# Nanobody mutations against a DUF2726 domain-containing protein

The target is a DUF2726 domain-containing protein from Enterobacterales: MRQNHKSEYSLFCKLEKFLNLNHPSFRIFPQVSLGEIIGSDSKKAYLSINSKRVDFAIIDQKGEPFAVVEYQGSGHYQGNATVRDEIKKEACNKAGIRYFEIPAKYSEDDVNNIGLYLNTLSN

The starting nanobody, numbered sequentially along its chain, is: EVQLVESGGGLVQTGGSLRLSCTASGSISGFNAMGWYRQVPGTQYELVAGITRGGRTNYEDSVKGRFTISRDNAKNTLYLQMNSLKPEDTGMYYCAGFDRGGSAPSWGQGTQVTVSS

Here is the predicted structure of the unmutated complex.
């Protein structure tokens, strides 16, 4: 078990339940390679990120990636929920994929902001 | 943090038109998405229209064909053209933007739209 694996799993389950109830056209997937979700749009960005991973990806029924989620309590971060990997964030931004950073002590607001973003993009 | 300010609301008769503006204190070109939301007092916010960085639009079913969302990156302004207004369109209209920098969107303070019968 990775350190903080239990907390990351709890966040995954919460997000999966939230999406099933409120945004059923989306699925969430754990431990996703950025090369798999970005490689369809940009070769240059793919070459800089093909070995990098995100904690979760939110993908629609057509396989279109809409957002990724980085959990602050995962092994990628120390301390506060600050941006730690600008390469991942910039690659997502250029690909039109929202990059969410969720703090270890997250609240309902963090989950609701993801829902609001998905609502903005789809009914 | 980018600040958003709405304008263009007012009182209009059924069948009339209004154009809402949302002016940002900084660049909107990097926002992942922006949108217009509305609220009738005592109700939840509902999406009216959204637009992605790439220009893809999304509309609530009840406004399709009557409302048009657009943006002007040079003026850092988001627009909502509202035609064929109905009393059910009455509400407080808010601009929201998902910039690069955070999990929470930026919100304006809202502009009132009132459609009289």
């Amino acid at each position: 078990m990775r350190q903080n694996h239990k907390s990351e799993y709890s966040l995954f389950c919460k997000l999966e339940k939230f999406l099933n109830l409120n945004h059923p056209s989306f699925r969430i997937f754990p431990q996703v390679s950025l090369g798999e979700i970005i490689g369809s749009d940009s070769k240059k960005a793919y070459l800089s990120i093909n070995s990098k991973r995100v904690d979760f990806a939110i993908i629609d029924q057509k396989g279109e990636p809409f957002a990724v989620v980085e959990y602050q309590g995962s092994g990628h971060y120390q301390g506060n929920a600050t941006v730690r990997d600008e390469i991942k964030k910039e690659a997502c931004n250029k690909a039109g994929i929202r990059y969410f950073e969720i703090p270890a002590k997250y609240s309902e607001d963090d989950v609701n902001n993801i829902g609001l973003y998905l609502n903005t993009l789809s009914n | 943090e980018v600040q958003l300010v709405e304008s263009g609301g007012g009182l209009v008769q059924t069948g009339g038109s209004l154009r809402l503006s949302c002016t940002a204190s900084g660049s909107i070109s990097g926002f992942n998405a922006m949108g217009w939301y509305r609220q009738v007092p005592g109700t939840q916010y509902e999406l009216v229209a959204g637009i992605t960085r790439g220009g893809r639009t999304n509309y609530e079913d009840s406004v399709k064909g009557r409302f048009t969302i657009s943006r002007d990156n040079a003026k850092n302004t988001l627009y909502l053209q509202m035609n064929s207004l109905k009393p059910e369109d009455t509400g407080m209209y808010y601009c929201a933007g998902f910039d690069r920098g955070g999990s929470a969107p930026s919100w304006g303070q809202g502009t009132q739209v009132t459609v009289s019968s």

All structures and binding outcomes here are computed predictions, not assay results.

## CDR1 and the end of CDR3

How does the binder mutant Gly30 to Asn compare with the parent sequence?

Result: It is predicted to fare about equally. In CDR1, Gly30 only grazes target Asn93, and asparagine finds no lasting partner. Binder Arg100 loses its packing on target Lys89, apparently at little cost.

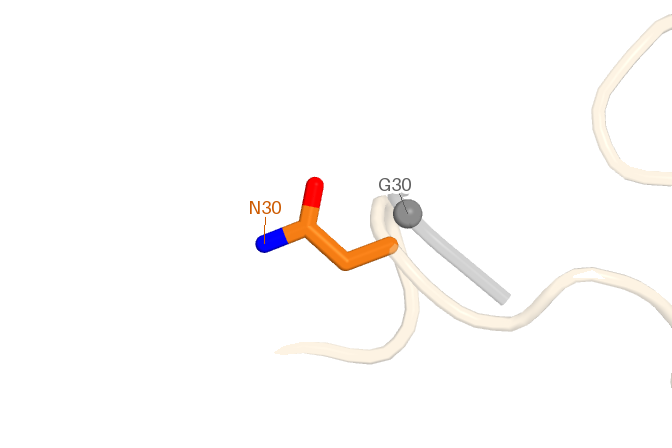
Gly30 to Asn, with the old side chain gray, the new one orange and no target residue (blue) near enough to draw. Here and below, any dashes link polar atoms that lie close in one sampled model; the description keeps to bonds found in a majority of the models.

What happens to binding when CDR1 carries Gly35 to Ile?

Result: Predicted binding deteriorates sharply. Gly35 lightly touches target Thr120, and the mutant has no reliable docking position. There may be no room for a branched side chain here.

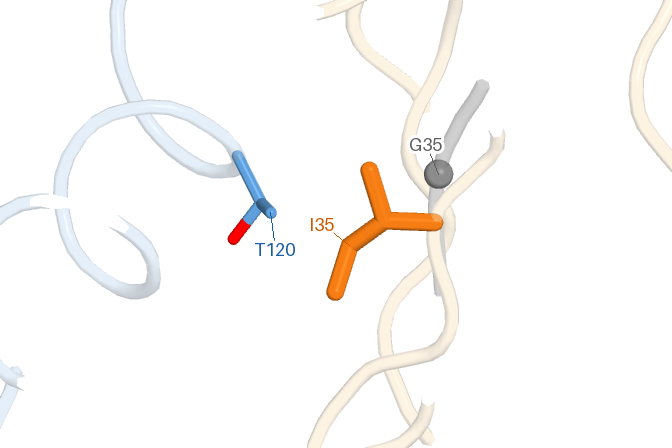
Gly35 to Ile, with target Thr120.

Is Pro105 to Thr, in CDR3, tolerated without loss of affinity?

Result: No, predicted affinity falls steeply. Pro105 rests against Asn113 in a target helix, whereas the mutant cannot be placed confidently. Proline's ring may both supply packing and hold the loop in shape.

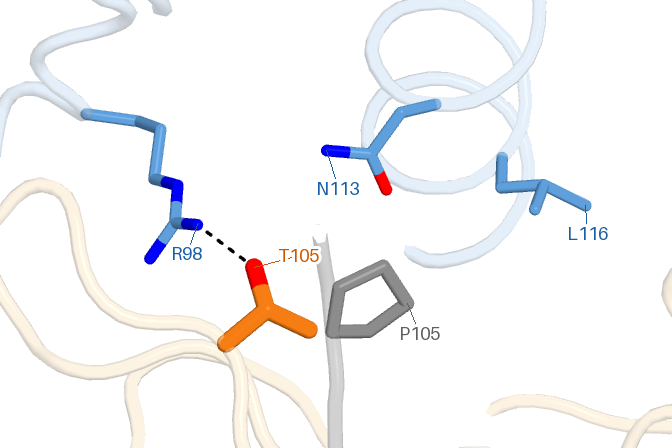
Pro105 to Thr, with target Arg98, Asn113 and Leu116.

Is it true that Gly30 to Arg would impair recognition of the target?

Result: No, predicted recognition stays steady. Arginine, like glycine, merely brushes target Asn93, although binder Gly102 gains a backbone hydrogen bond to target Glu101. Position 30 seems peripheral.

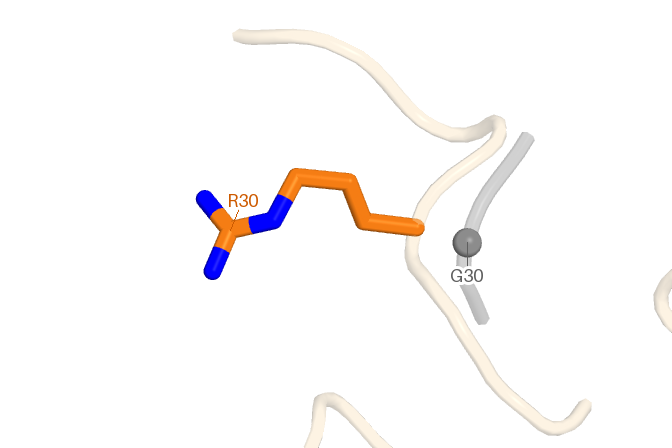
Gly30 to Arg, with no target residue near enough to draw.

Is binding better after Met34 to Tyr in CDR1?

Result: No, it is predicted to be worse. Both residues hardly touch target Thr120, but other contacts disappear: binder Asn32's hydrogen bond to target Asn93, binder Ala33's packing on target Tyr117, and binder Asn58's bond to the target Thr120 backbone. Position 34 usually faces a nanobody's core, so tyrosine may displace the surrounding loops.

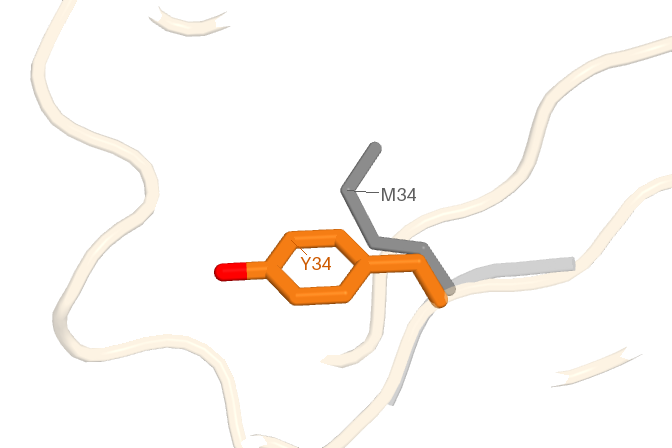
Met34 to Tyr, with no target residue near enough to draw.

## CDR3 and the edge of CDR2

How does the CDR3 mutant Gly102 to Trp fare against the parent sequence?

Result: It is predicted to fare far worse. The Gly102 backbone hydrogen-bonds to Arg98 in a target strand, but with tryptophan no dependable complex emerges. The large, rigid rings may be hard to accommodate.

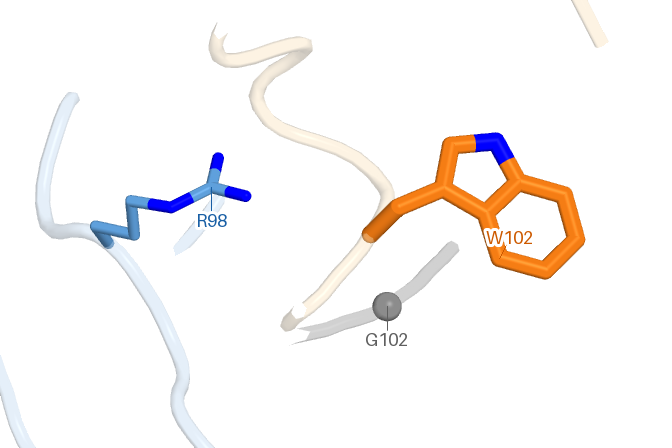
Gly102 to Trp, with target Arg98.

What does Arg56 to Thr, in CDR2, do to binding?

Result: Predicted binding stays about level. Arg56 only skims target Phe66 and threonine makes no consistent contact, suggesting that the long, charged side chain contributes little. Binder Arg100 again loses contact with target Lys89.

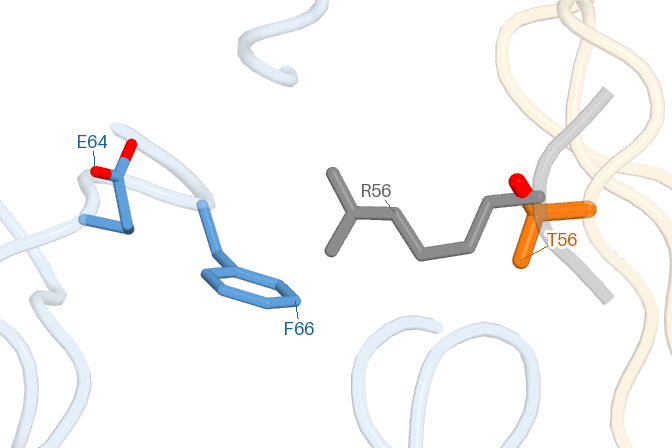
Arg56 to Thr, with target Glu64 and Phe66.

Can CDR3 take Phe98 to Glu without losing affinity?

Result: No, the predicted loss is large. Binder Phe98 lies against target Arg98, Leu116 and Tyr117, and the mutant finds no convincing fit. Glutamate could in principle pair with the arginine, but it removes an aromatic ring and probably buries a charge in a largely nonpolar patch.

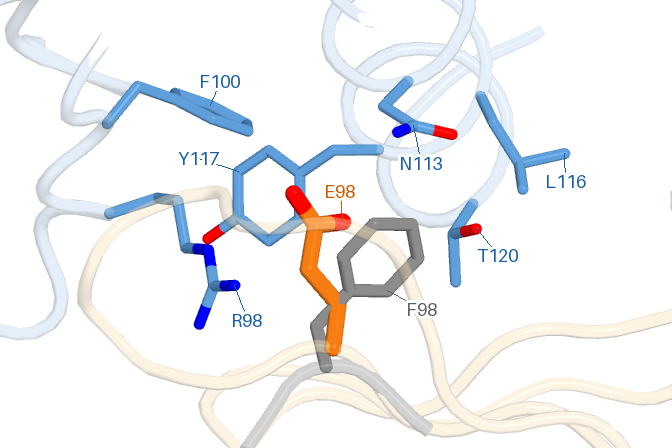
Phe98 to Glu, laid onto the parent sequence's pose, with target Arg98, Leu116, Tyr117 and neighbors.

## CDR3 beside the target strand

Would Ser103 to Asn impair recognition?

Result: No, predicted recognition improves, and this mutant becomes the parent sequence. Serine hydrogen-bonds to the backbone of target Glu101. Asparagine keeps that bond, packs against target Phe100 and adds a bond from its own backbone to target Arg98. The longer polar side chain probably seats CDR3 better against the strand.

Elsewhere, binder Ala33, Leu47 and Phe98 gain packing on target Leu121, Asn119 and Thr120, respectively. Binder Arg100 loses its salt bridge to target Glu86 and its contact with Lys89, and binder Pro105 leaves target Asn113.

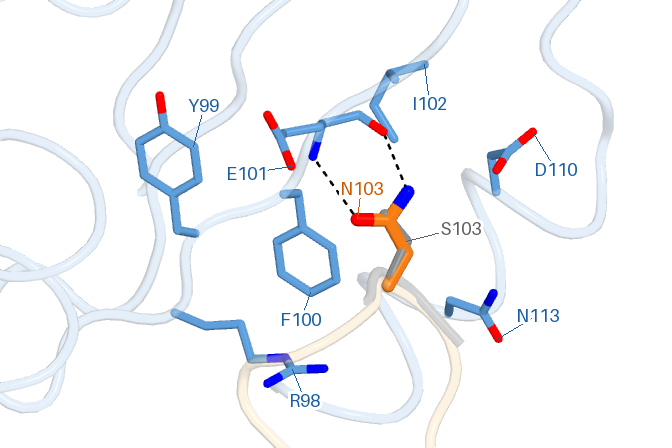
Ser103 to Asn, with target Arg98, Phe100, Glu101 and neighbors.

Is binding better after Gly102 to Gln?

Result: Yes, it is predicted to be better, and the mutation joins Asn103 in the parent sequence. The backbone bond to target Arg98 persists, while binder Leu47 and Asn58 lose contacts with target Asn119. These changes do not explain the gain. Slender, flexible glutamine may fit where tryptophan does not, though tryptophan was tried alongside Ser103.

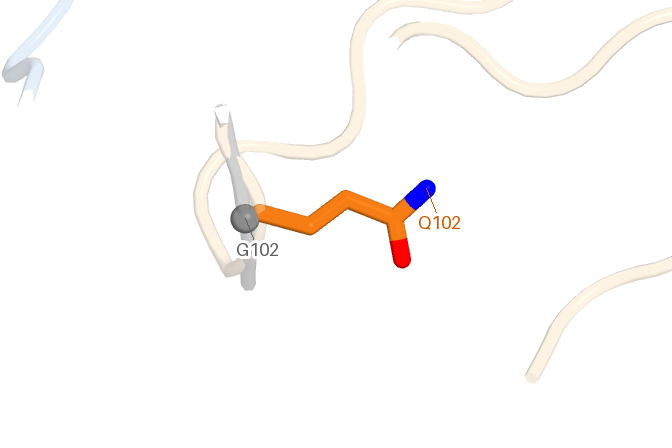
Gly102 to Gln, with no target residue near enough to draw.

How does the mutant Ala104 to Pro compare with the parent sequence?

Result: It is predicted to fare much worse. Ala104 makes only glancing contact with target Arg98 and Asn113, yet the mutant has no trustworthy placement. Proline restricts the backbone and lacks an amide hydrogen, so it may distort the loop beside binder Asn103.

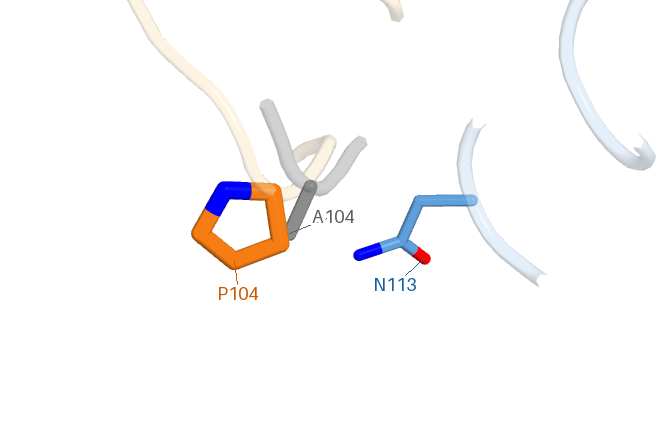
Ala104 to Pro, with target Asn113.

What happens to binding with Asn103 to Gly?

Result: Predicted binding deteriorates greatly. Asn103 engages target Arg98, Phe100 and Glu101, while the glycine mutant does not dock reliably. Serine and asparagine both bond to the Glu101 backbone, so losing that side-chain bond, along with added flexibility, is a plausible cause.

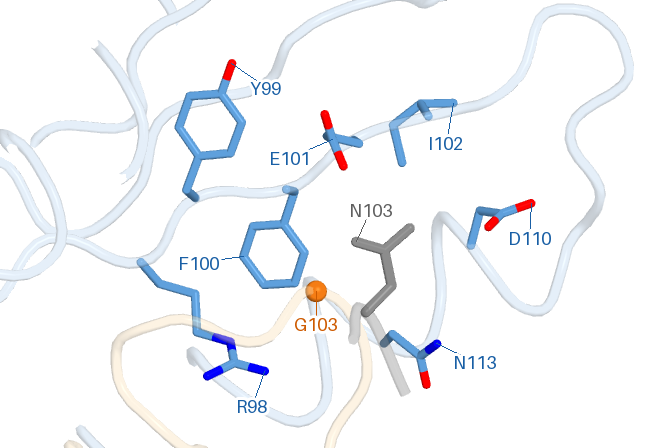
Asn103 to Gly, with target Arg98, Phe100, Glu101 and neighbors.

## Around target Arg98, Leu121 and Asn93

Is Asn32 to Asp, in CDR1, tolerated?

Result: Yes, with predicted affinity about unchanged. A hydrogen bond to target Arg98 becomes a salt bridge, and packing on target Arg98 and Tyr117 remains. The cost of stripping water from the new charge may offset its attraction.

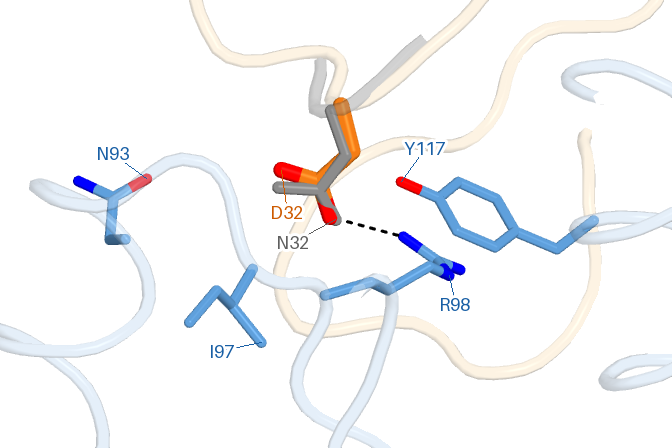
Asn32 to Asp, with target Asn93, Ile97, Arg98 and Tyr117.

Is it true that Asn58 to Asp, in CDR2, would impair recognition?

Result: Yes, predicted recognition is severely impaired. Asn58 hydrogen-bonds to the backbone of target Thr120 and packs on Leu121, but the mutant has no credible binding position. Aspartate cannot donate a side-chain hydrogen bond, and the carbonyls at this helix end probably repel its charge. The same substitution can thus have very different effects in different surroundings.

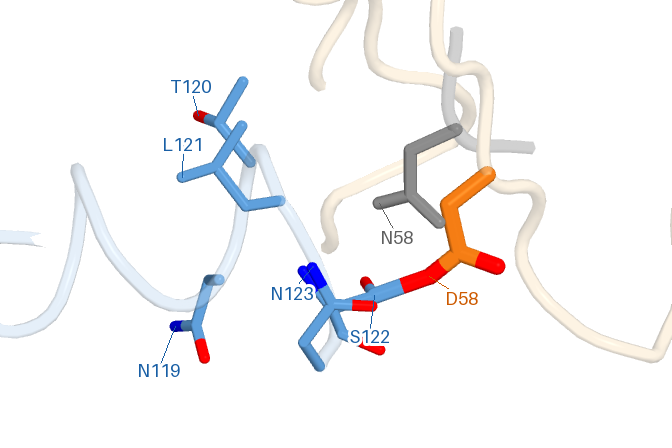
Asn58 to Asp, with target Asn119 through Asn123.

Does Thr52 to Ser, in CDR2, improve binding?

Result: No, predicted binding is essentially unchanged. Both residues pack against target Leu121, so threonine's methyl group appears dispensable. Binder Asn58 regains a bond to the target Asn119 backbone without evident benefit.

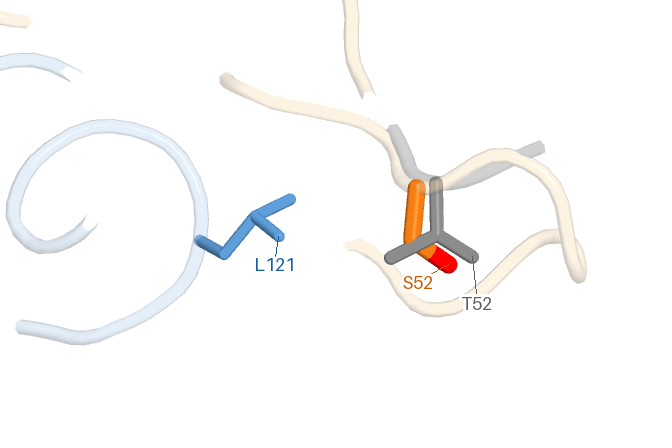
Thr52 to Ser, with target Leu121.

How does the CDR3 mutant Asp99 to Pro fare against the parent sequence?

Result: It is predicted to fare about equally. Both residues bond to target Arg98 through their backbone, presumably using the carbonyl that proline retains. The acidic side chain seems unnecessary.

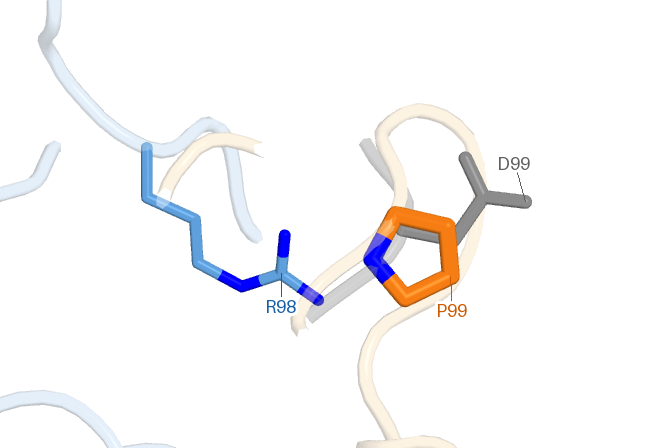
Asp99 to Pro, with target Arg98.

What happens to binding when CDR3 carries Arg100 to Phe?

Result: Predicted binding stays roughly level. Arginine packs on target Asn93, and phenylalanine extends that contact to target Lys89, Cys92 and Tyr99. Broader packing brings no clear advantage, and the contacts do not show why.

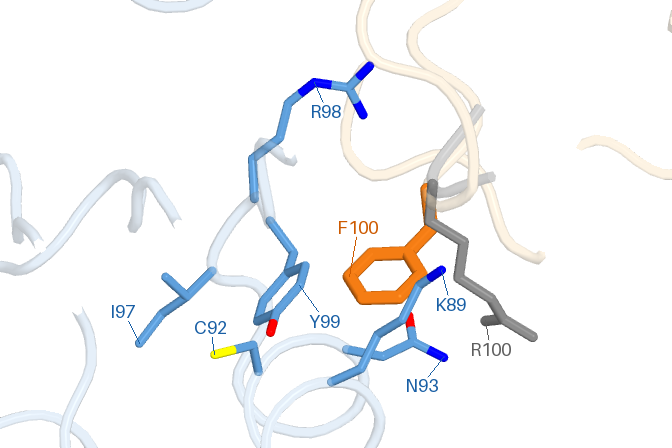
Arg100 to Phe, with target Lys89, Cys92, Asn93, Tyr99 and neighbors.

## The whole interface

The best design carries Ser103 to Asn and Gly102 to Gln, and is predicted to bind far better than the starting nanobody, in a confidently modelled complex: EVQLVESGGGLVQTGGSLRLSCTASGSISGFNAMGWYRQVPGTQYELVAGITRGGRTNYEDSVKGRFTISRDNAKNTLYLQMNSLKPEDTGMYYCAGFDRGQNAPSWGQGTQVTVSS

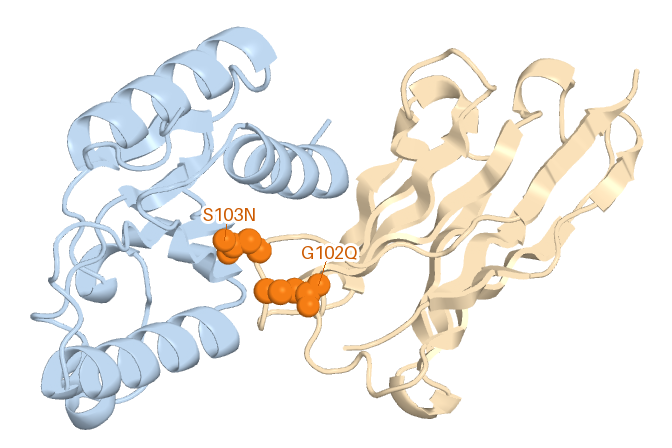
The final complex, with the target pale blue, the binder pale orange and the changed side chains as orange spheres.

The predictions favor a binder that holds both the target's Arg98 strand and its Leu116–Leu121 helical surface. Binder Phe98 bridges the two, so an aromatic side chain appears to suit that position. Along the strand, binder positions 98, 99, 102 and 103 make backbone bonds to target Arg98, which also meets binder Asn32. Asparagine is preferred at 103 and glutamine at 102.

On the helix, binder Tyr37, Pro105 and Trp107 pack against target Leu116, while binder Ala33, Thr52 and Asn58 surround target Leu121. Position 58 appears to need a neutral hydrogen-bond donor. Framework residues Tyr37, Leu47 and Trp107 all touch the target but are not varied here, nor is binder Arg53, which bonds to target Asn93.

The predictions disfavor acids at binder positions 58 and 98, tyrosine at 34, isoleucine at 35, tryptophan at 102, glycine at 103, proline at 104 and threonine at 105. Positions 30, 32, 52, 56, 99 and 100 accept the substitutions tried, but an extra contact or salt bridge alone need not improve predicted binding.